Interviewer: The target is a DUF3022 domain-containing protein from the Burkholderia cepacia complex.

Target sequence: MTVMPERSQRVAELEHALAISFPSQSTVVVHADDASGRLTINVSWVRVPSDDDAREWRCSVDMRFDADVIERYATLDTADRLRVRTQLCDRAR

Starting nanobody, numbered sequentially along the chain: QVQLVESGGGSVQAGGSLRLSCAASGSFNGITMMGWFRQAPGKEREGVAALNLKGGATYYANSVKGRFTVSLDNAKNTVYLQMNSLKPEDTALYYCAAQVKYELEGDPNIQMLYWGQGTQVTVSA

This is the structural model for those sequences.
Amino acid sequence: MTVMPERSQRVAELEHALAISFPSQSTVVVHADDASGRLTINVSWVRVPSDDDAREWRCSVDMRFDADVIERYATLDTADRLRVRTQLCDRAR
Amino acid sequence: QVQLVESGGGSVQAGGSLRLSCAASGSFNGITMMGWFRQAPGKEREGVAALNLKGGATYYANSVKGRFTVSLDNAKNTVYLQMNSLKPEDTALYYCAAQVKYELEGDPNIQMLYWGQGTQVTVSA
């Protein structure tokens, strides 16, 4: 197994959390600007019709992380990283 | 979660007017700005107008200043774009957008930008 650099492991961790948190057929696209350190994650999904609303909607959110945010996230312990991922997924959904 | 639904698009002759609506539903905590973008075929999406929800400040692209007006109805959580003196070059798919800031350890260093489905505006000569 190849060990990924710390930053890449944390980004993959975020991408995975988003991918499993959204409805089926969601798409998660990561764009990293290595020169600036900025990261954008786009999540697209279809809102599932409910008893009160039969319409289907394609939804999209761009999550834009300022420089050094991933490194700051990486300094958190395991429990705090989970809390942050949970909060991000809940807000985006 | 923030959900945005645009309406009010359609076809109009040059010189005409249209009013677009963007209803925001879901959790509104943390929305700092709402606004409108547009995308013509083969072009990049561009900002058209925006409104800061805290202070009410408005912003306009130079190409629409004086013709378009953005406004907010707080009671309905709805932002409007009044488009007057429409020109064929205003033809585009118009998107509503909402910005929410997110804090990591007290710093507002993550921005979430939510997009609507878009509503088509077509202006014929």
């Amino acid at each position: 197994m190849t060990v990924m650099p710390e930053r890449s492991q944390r980004v993959a961790e975020l991408e995975h959390a988003l991918a499993i948190s959204f409805p089926s057929q969601s798409t998660v696209v990561v764009h990293a600007d290595d020169a600036s350190g900025r990261l954008t994650i786009n999540v697209s999904w279809v809102r599932v019709p409910s008893d009160d609303d039969a319409r289907e909607w394609r939804c999209s959110v761009d999550m834009r992380f300022d420089a050094d945010v991933i490194e700051r996230y990486a300094t958190l312990d395991t429990a705090d990283r989970l809390r942050v991922r949970t909060q991000l997924c809940d807000r985006a959904r | 979660q923030v959900q945005l639904v645009e309406s009010g698009g359609g076809s109009v002759q040059a010189g005409g007017s249209l009013r677009l609506s963007c209803a925001a539903s879901g959790s509104f905590n943390g929305i700092t700005m709402m606004g409108w973008f547009r995308q013509a075929p083969g072009k990049e999406r561009e900002g058209v107008a925006a409104l800061n929800l805290k202070g009410g400040a408005t912003y306009y692209a130079n190409s629409v200043k004086g013709r378009f007006t953005v406004s907010l109805d707080n009671a309905k959580n709805t932002v409007y774009l009044q488009m007057n003196s429409l020109k064929p070059e205003d033809t585009a798919l118009y998107y509503c957008a909402a910005q929410v800031k997110y804090e990591l350890e007290g710093d507002p260093n993550i921005q979430m930008l939510y997009w609507g489905q878009g509503t088509q505006v077509t202006v014929s000569a």

Designer: All structures and binding outcomes here are computed predictions, not measurements.

Interviewer: The first candidate makes Y102A and Y114I in the binder's CDR3 loop. Y102 rests against target Q87 and L88, while Y114 contacts target V61 and A92 and hydrogen-bonds to the R91 backbone. Will the target be bound less tightly?

Designer: Yes, less tightly, the prediction says. A102 only grazes target R91, and I114 hardly reaches target S60 and V61. Lost aromatic packing is a plausible cause, but neither mutation can be blamed alone.

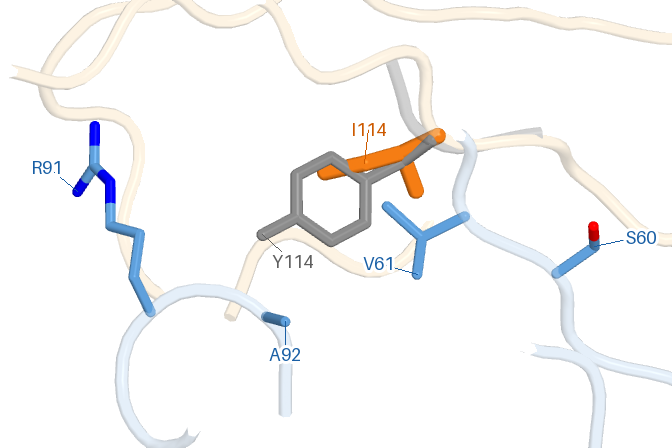
Y114I beside target S60, V61, R91 and A92, with the old side chain gray, the new one orange and target residues blue. In every panel, a dashed line is a polar contact in that particular model; the text counts only contacts that most of the models share.

Interviewer: Back on the starting design, M112 sits among target M63, L88, R91 and A92, and L113 pairs its backbone with target D62. Is binding better after M112Y and L113D, or not?

Designer: Not. It's predicted to be worse. Y112 gains target V61 but loses L88, while D113 keeps the backbone bond and adds a salt bridge to target R64. Binder Y102 and L104 also lose contacts, so the pair may shift the loop unfavorably.

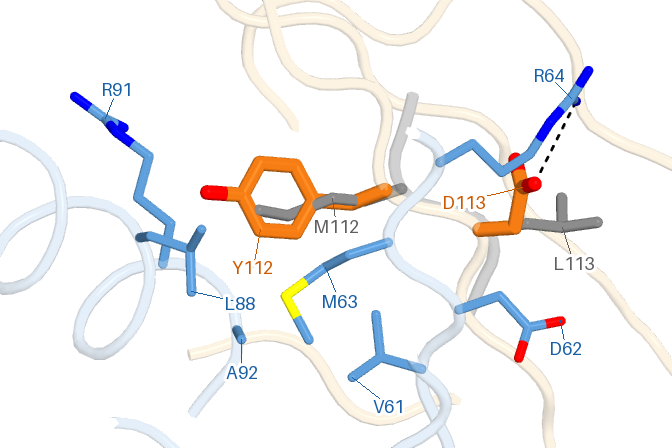
M112Y and L113D with target V61 through R64, L88, R91 and A92.

Interviewer: Binder I110 nestles against target F65, V69 and L88. Would you expect I110L, with L113Y at the backbone link to target D62, to loosen the hold?

Designer: Yes, the modelled hold loosens greatly. L110 touches target M63 and F65 but leaves V69 and L88. Y113 keeps its backbone bond and leans on target R64. Leucine branches differently from isoleucine and may fit this hydrophobic patch poorly, though either mutation could be responsible.

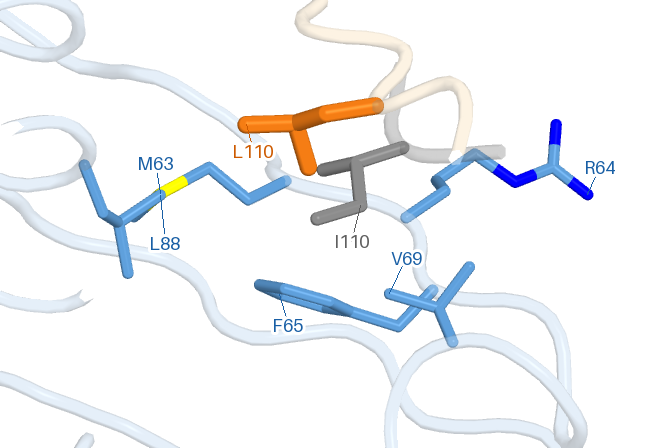
I110L among target M63, R64, F65, V69 and L88.

Interviewer: Binder V100 just brushes target R91, and L113 holds target D62 through its backbone. Will the target be bound less tightly after V100S and L113G?

Designer: Yes, far less tightly by prediction, and no reliable pose emerges. Glycine might make the paired stretch too flexible, but its effect can't be separated from the serine's.

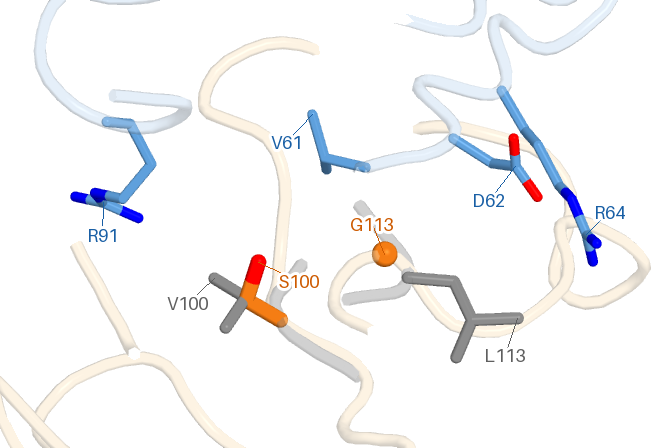
V100S and L113G laid onto the earlier pose, near target V61, D62, R64 and R91.

Interviewer: Y114D replaces the binder tyrosine that lies against target V61 and A92 and bonds to the R91 backbone. Is binding better, or not?

Designer: Not. Predicted binding is much worse, and the binder can't be placed with confidence. Aspartate probably fails to replace the ring's packing and puts a charge beside nonpolar side chains.

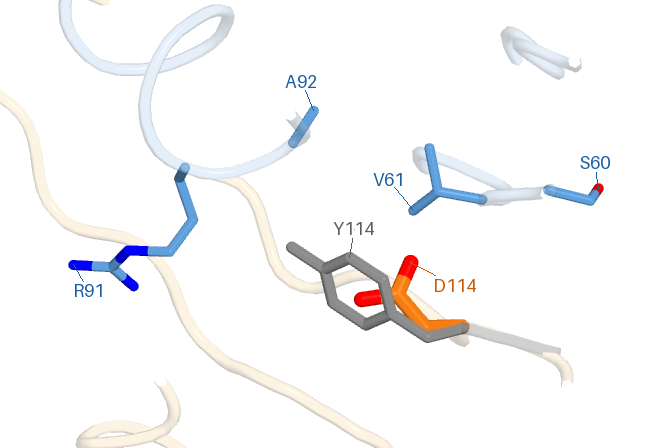
Y114D overlaid on the earlier pose, with target S60, V61, R91 and A92.

Interviewer: Binder Y102 covers target Q87 and L88, and binder L104 meets target Y73 and V84. Would you expect Y102H with L104Y to loosen the hold?

Designer: Yes, the computed hold loosens sharply, leaving no dependable pose. Both positions face the target's helices, so changing their shapes together may spoil the fit there.

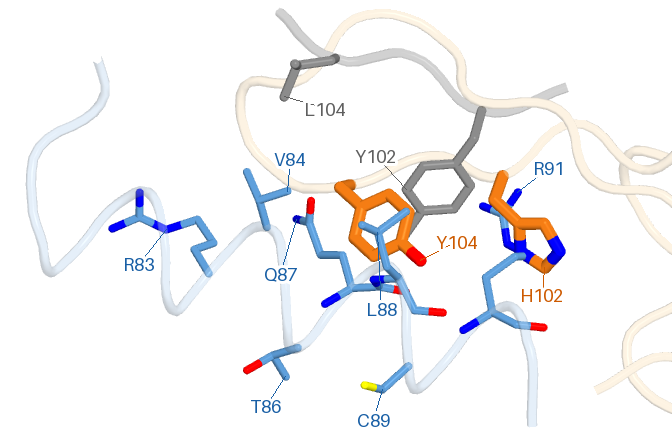
Y102H and L104Y placed on the earlier pose, near target V84, Q87, L88 and R91.

Interviewer: The next candidate combines N29D and I110V. N29, in CDR1, skims target R91, and I110 contacts target F65, V69 and L88. Will the target be bound less tightly?

Designer: Yes, less tightly in the model. D29 has no consistent target contact, and V110 keeps target F65 and L88 but loses V69. Valine may be too short to fill the patch, although N29D could contribute.

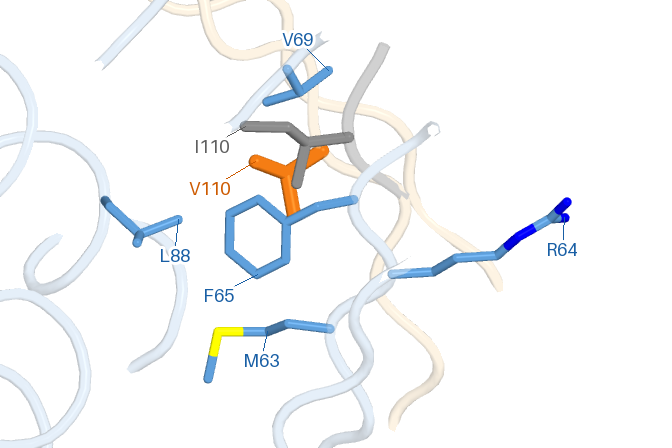
I110V with target M63, R64, F65, V69 and L88.

Interviewer: Now take L104Y alone, replacing the leucine against target Y73 and V84. Is binding better, or not?

Designer: Not. It's computed to be worse. Y104 retains only target V84, and binder Y102 loses target L88, suggesting that the ring is too bulky here. The earlier pairing with Y102H fares worse still, so the histidine probably adds its own cost there.

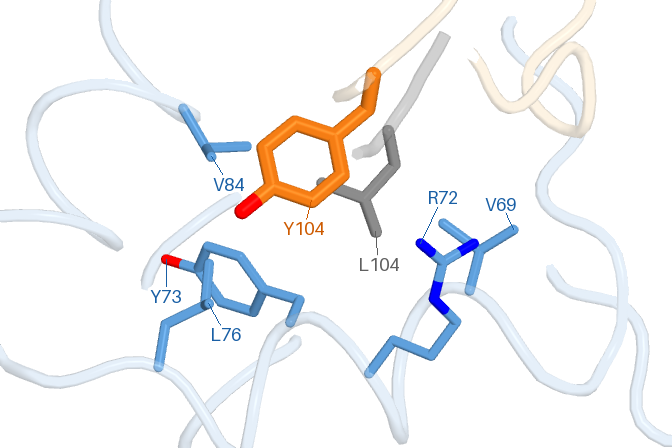
L104Y beside target V69, R72, Y73, L76 and V84.

Interviewer: I110V shortens the side chain on target F65, V69 and L88, and L113S changes the residue paired with target D62. Would you expect them together to loosen the hold?

Designer: Yes, it's predicted to loosen a great deal, with no trustworthy pose. I110V does less harm alongside N29D, which points toward the serine without isolating it.

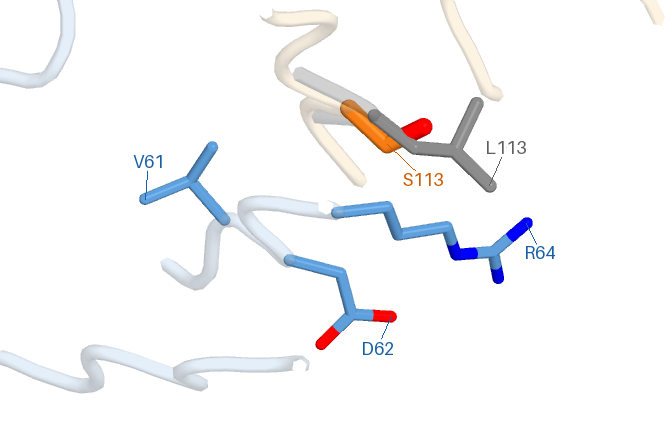
L113S superimposed on the earlier pose, with target V61, D62 and R64.

Interviewer: Y102W enlarges the binder ring that lies on target Q87 and L88. Will the target be bound less tightly?

Designer: Yes, predicted binding is weaker. W102 keeps both contacts and adds target R91, while binder M112 trades target A92 for V61. The larger ring may disturb nearby packing, but the contacts don't clearly explain the loss.

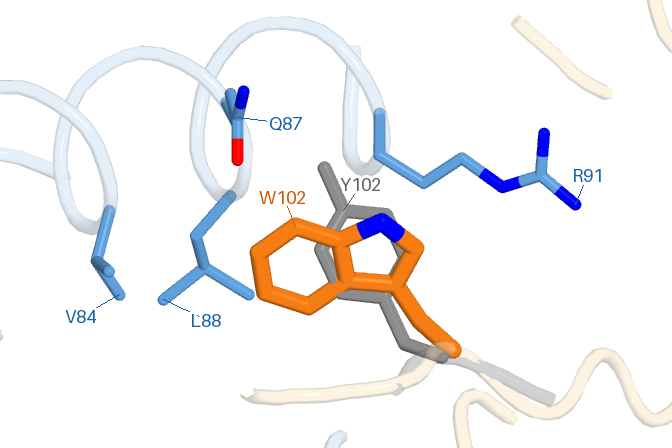
Y102W with target V84, Q87, L88 and R91.

Interviewer: Y102R puts a positive charge in place of that same tyrosine on target Q87 and L88. Is binding better, or not?

Designer: Not. The prediction is far worse and offers no convincing pose. Arginine may be a poor partner for the target's nonpolar L88, and nearby target R91 could repel it.

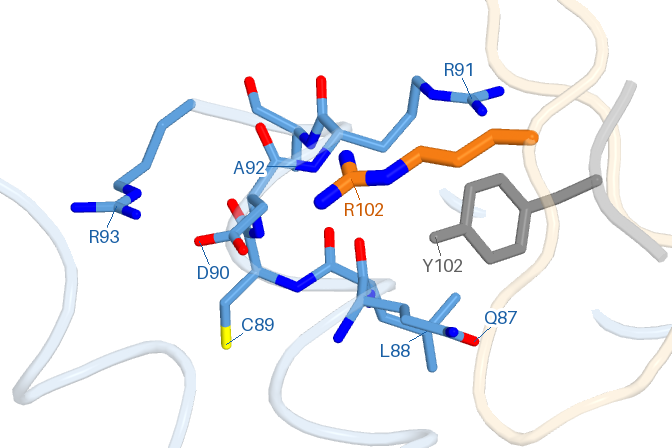
Y102R laid onto the earlier pose, beside target Q87 through R93.

Interviewer: Binder L113's contact is its backbone hydrogen bond with target D62. Would you expect L113N alone to loosen the hold?

Designer: Yes, the modelled hold is far looser, and the pose is uncertain. Asparagine could make the same backbone bond, so the contacts don't explain this. Every candidate replacing this leucine loses ground, suggesting that its side chain helps shape the loop.

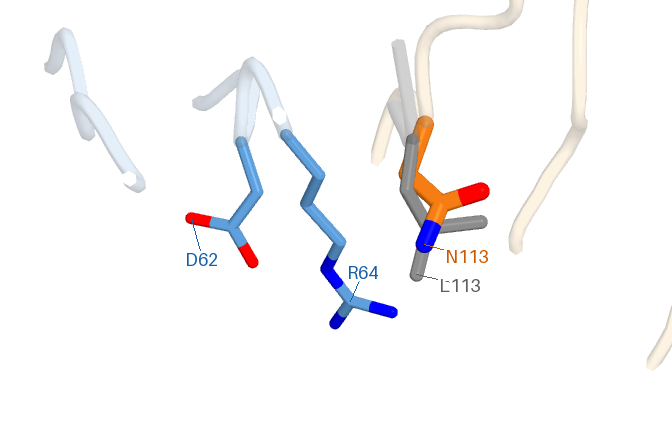
L113N overlaid on the earlier pose, near target D62 and R64.

Interviewer: The starting design is still the running best. Its V100 hardly reaches target R91, and its Y102 contacts target Q87 and L88. Will the target be bound less tightly after V100Y and Y102A?

Designer: No, more tightly, by prediction, and this becomes the running best. Y100 lies against target R91, while A102 only grazes target L88. Binder L104, E105 and Q111 gain packing with target V69, L76 and R64 respectively, though binder M112 loses target L88.

A tyrosine ring offers a broad surface for arginine, and alanine may leave it room. Neither mutation is tested alone, and Y102A fares worse with Y114I, so the credit belongs to the pair.

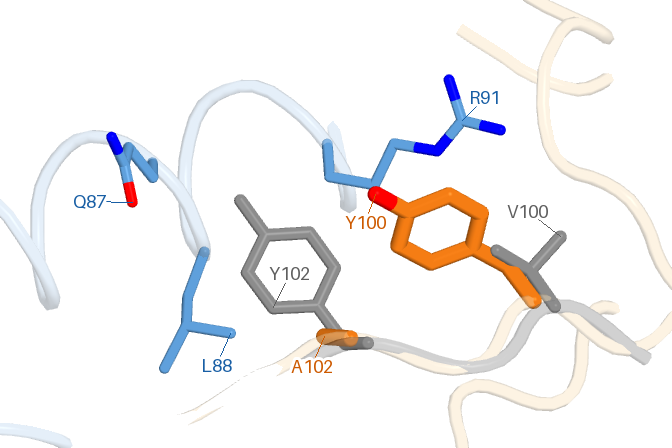
V100Y and Y102A with target Q87, L88 and R91.

Interviewer: With that pair carried forward, binder L104 touches target V69, R72, Y73 and V84. Is binding better after L104Y in this setting, or not?

Designer: Not. It's predicted to be far worse. Y104 contacts target V84 and Q87 instead. Binder E105 swaps its salt bridge from target R72 to R83, and binder N109 loses its backbone bond to target D66. In both settings, tyrosine seems unable to fit where leucine does.

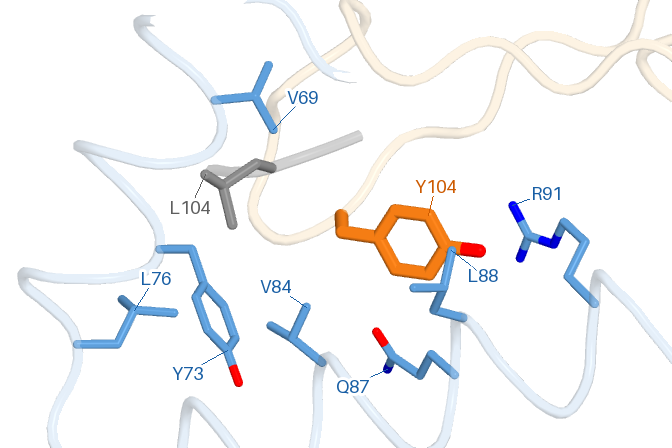
L104Y among target V69, Y73, L76, V84, Q87, L88 and R91.

Interviewer: In the running best, CDR1 residue F28 has no lasting contact with the target. Would you expect F28S to loosen the hold?

Designer: Yes, the computed hold loosens. S28 has no steady contact either, yet binder I110 loses target V69, binder Q111 loses its packing on target R64, and binder E105 switches from target R72 to R83. Phenylalanine may support CDR3 indirectly, but no direct contact accounts for the result.

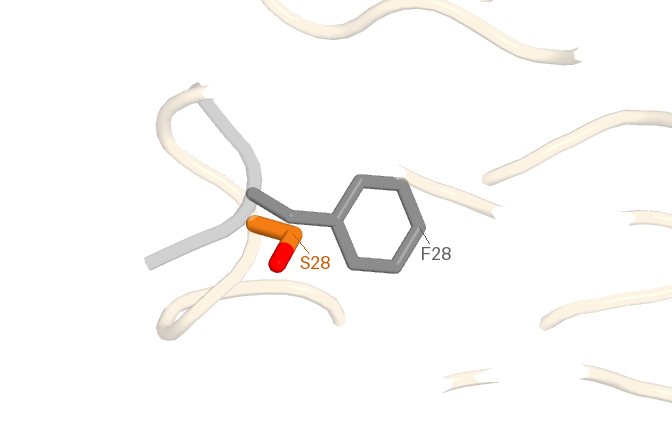
F28S, with no target residue close enough to be drawn.

Interviewer: With F28 retained, binder M112 contacts target M63, R91 and A92. Will the target be bound less tightly after M112V?

Designer: No, it's predicted to be bound more tightly, so the mutation stays. V112 only lightly touches target V61, D62, M63 and A92. Binder Q1 gains target W45, binder Y114 moves its hydrogen bond from the target's R91 backbone to that of A92, and binder E105 leaves target L76. Valine favors an extended backbone and may steady this paired stretch, though the contacts alone don't explain the gain.

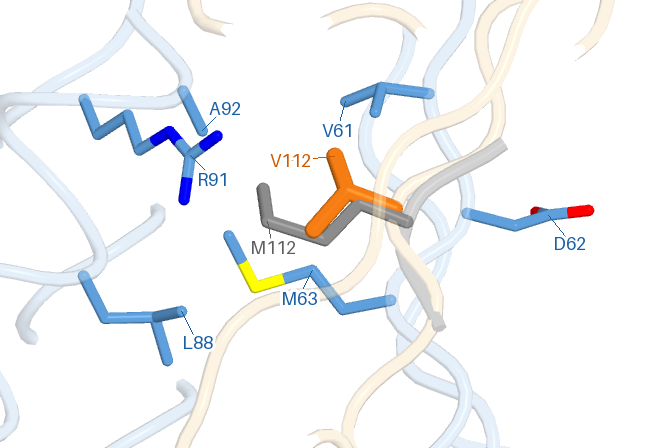
M112V beside target V61, D62, M63, L88, R91 and A92.

Interviewer: Which design is best overall?

Designer: The one carrying V100Y, Y102A and M112V. Its predicted binding is far better than the starting design's, and its interface is modelled with confidence.

Final sequence: QVQLVESGGGSVQAGGSLRLSCAASGSFNGITMMGWFRQAPGKEREGVAALNLKGGATYYANSVKGRFTVSLDNAKNTVYLQMNSLKPEDTALYYCAAQYKAELEGDPNIQVLYWGQGTQVTVSA

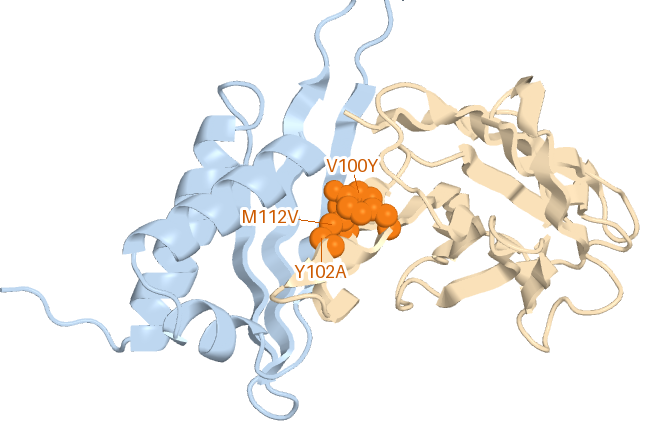
The whole final complex, with the target pale blue, the binder pale orange and the side chains that differ from the start as orange spheres.

Interviewer: What does this target want from a binder?

Designer: The predictions favor an extended stretch running along a target strand, with binder N109, Q111, L113 and W115 bonding backbone to backbone with target D66, R64, D62 and S60. Beside it, they favor aliphatic side chains: leucine at binder 104 against target V69, R72, Y73 and V84, and isoleucine at 110 against target F65, V69 and L88.

They also favor tyrosine at binder 100 against target R91, paired with alanine at 102, along with a compact valine at 112 and tyrosine at 114 against target V61. Binder E105 and D107 form salt bridges with target R72, and framework Q1, Q3, V5 and Q117 extend the interface, though no candidate varies these.

The modelled results argue against tyrosine at binder 104, aspartate at 114, and arginine or tryptophan at 102. They also argue for keeping binder L113 and F28, whose side chains appear to matter even without packing against the target.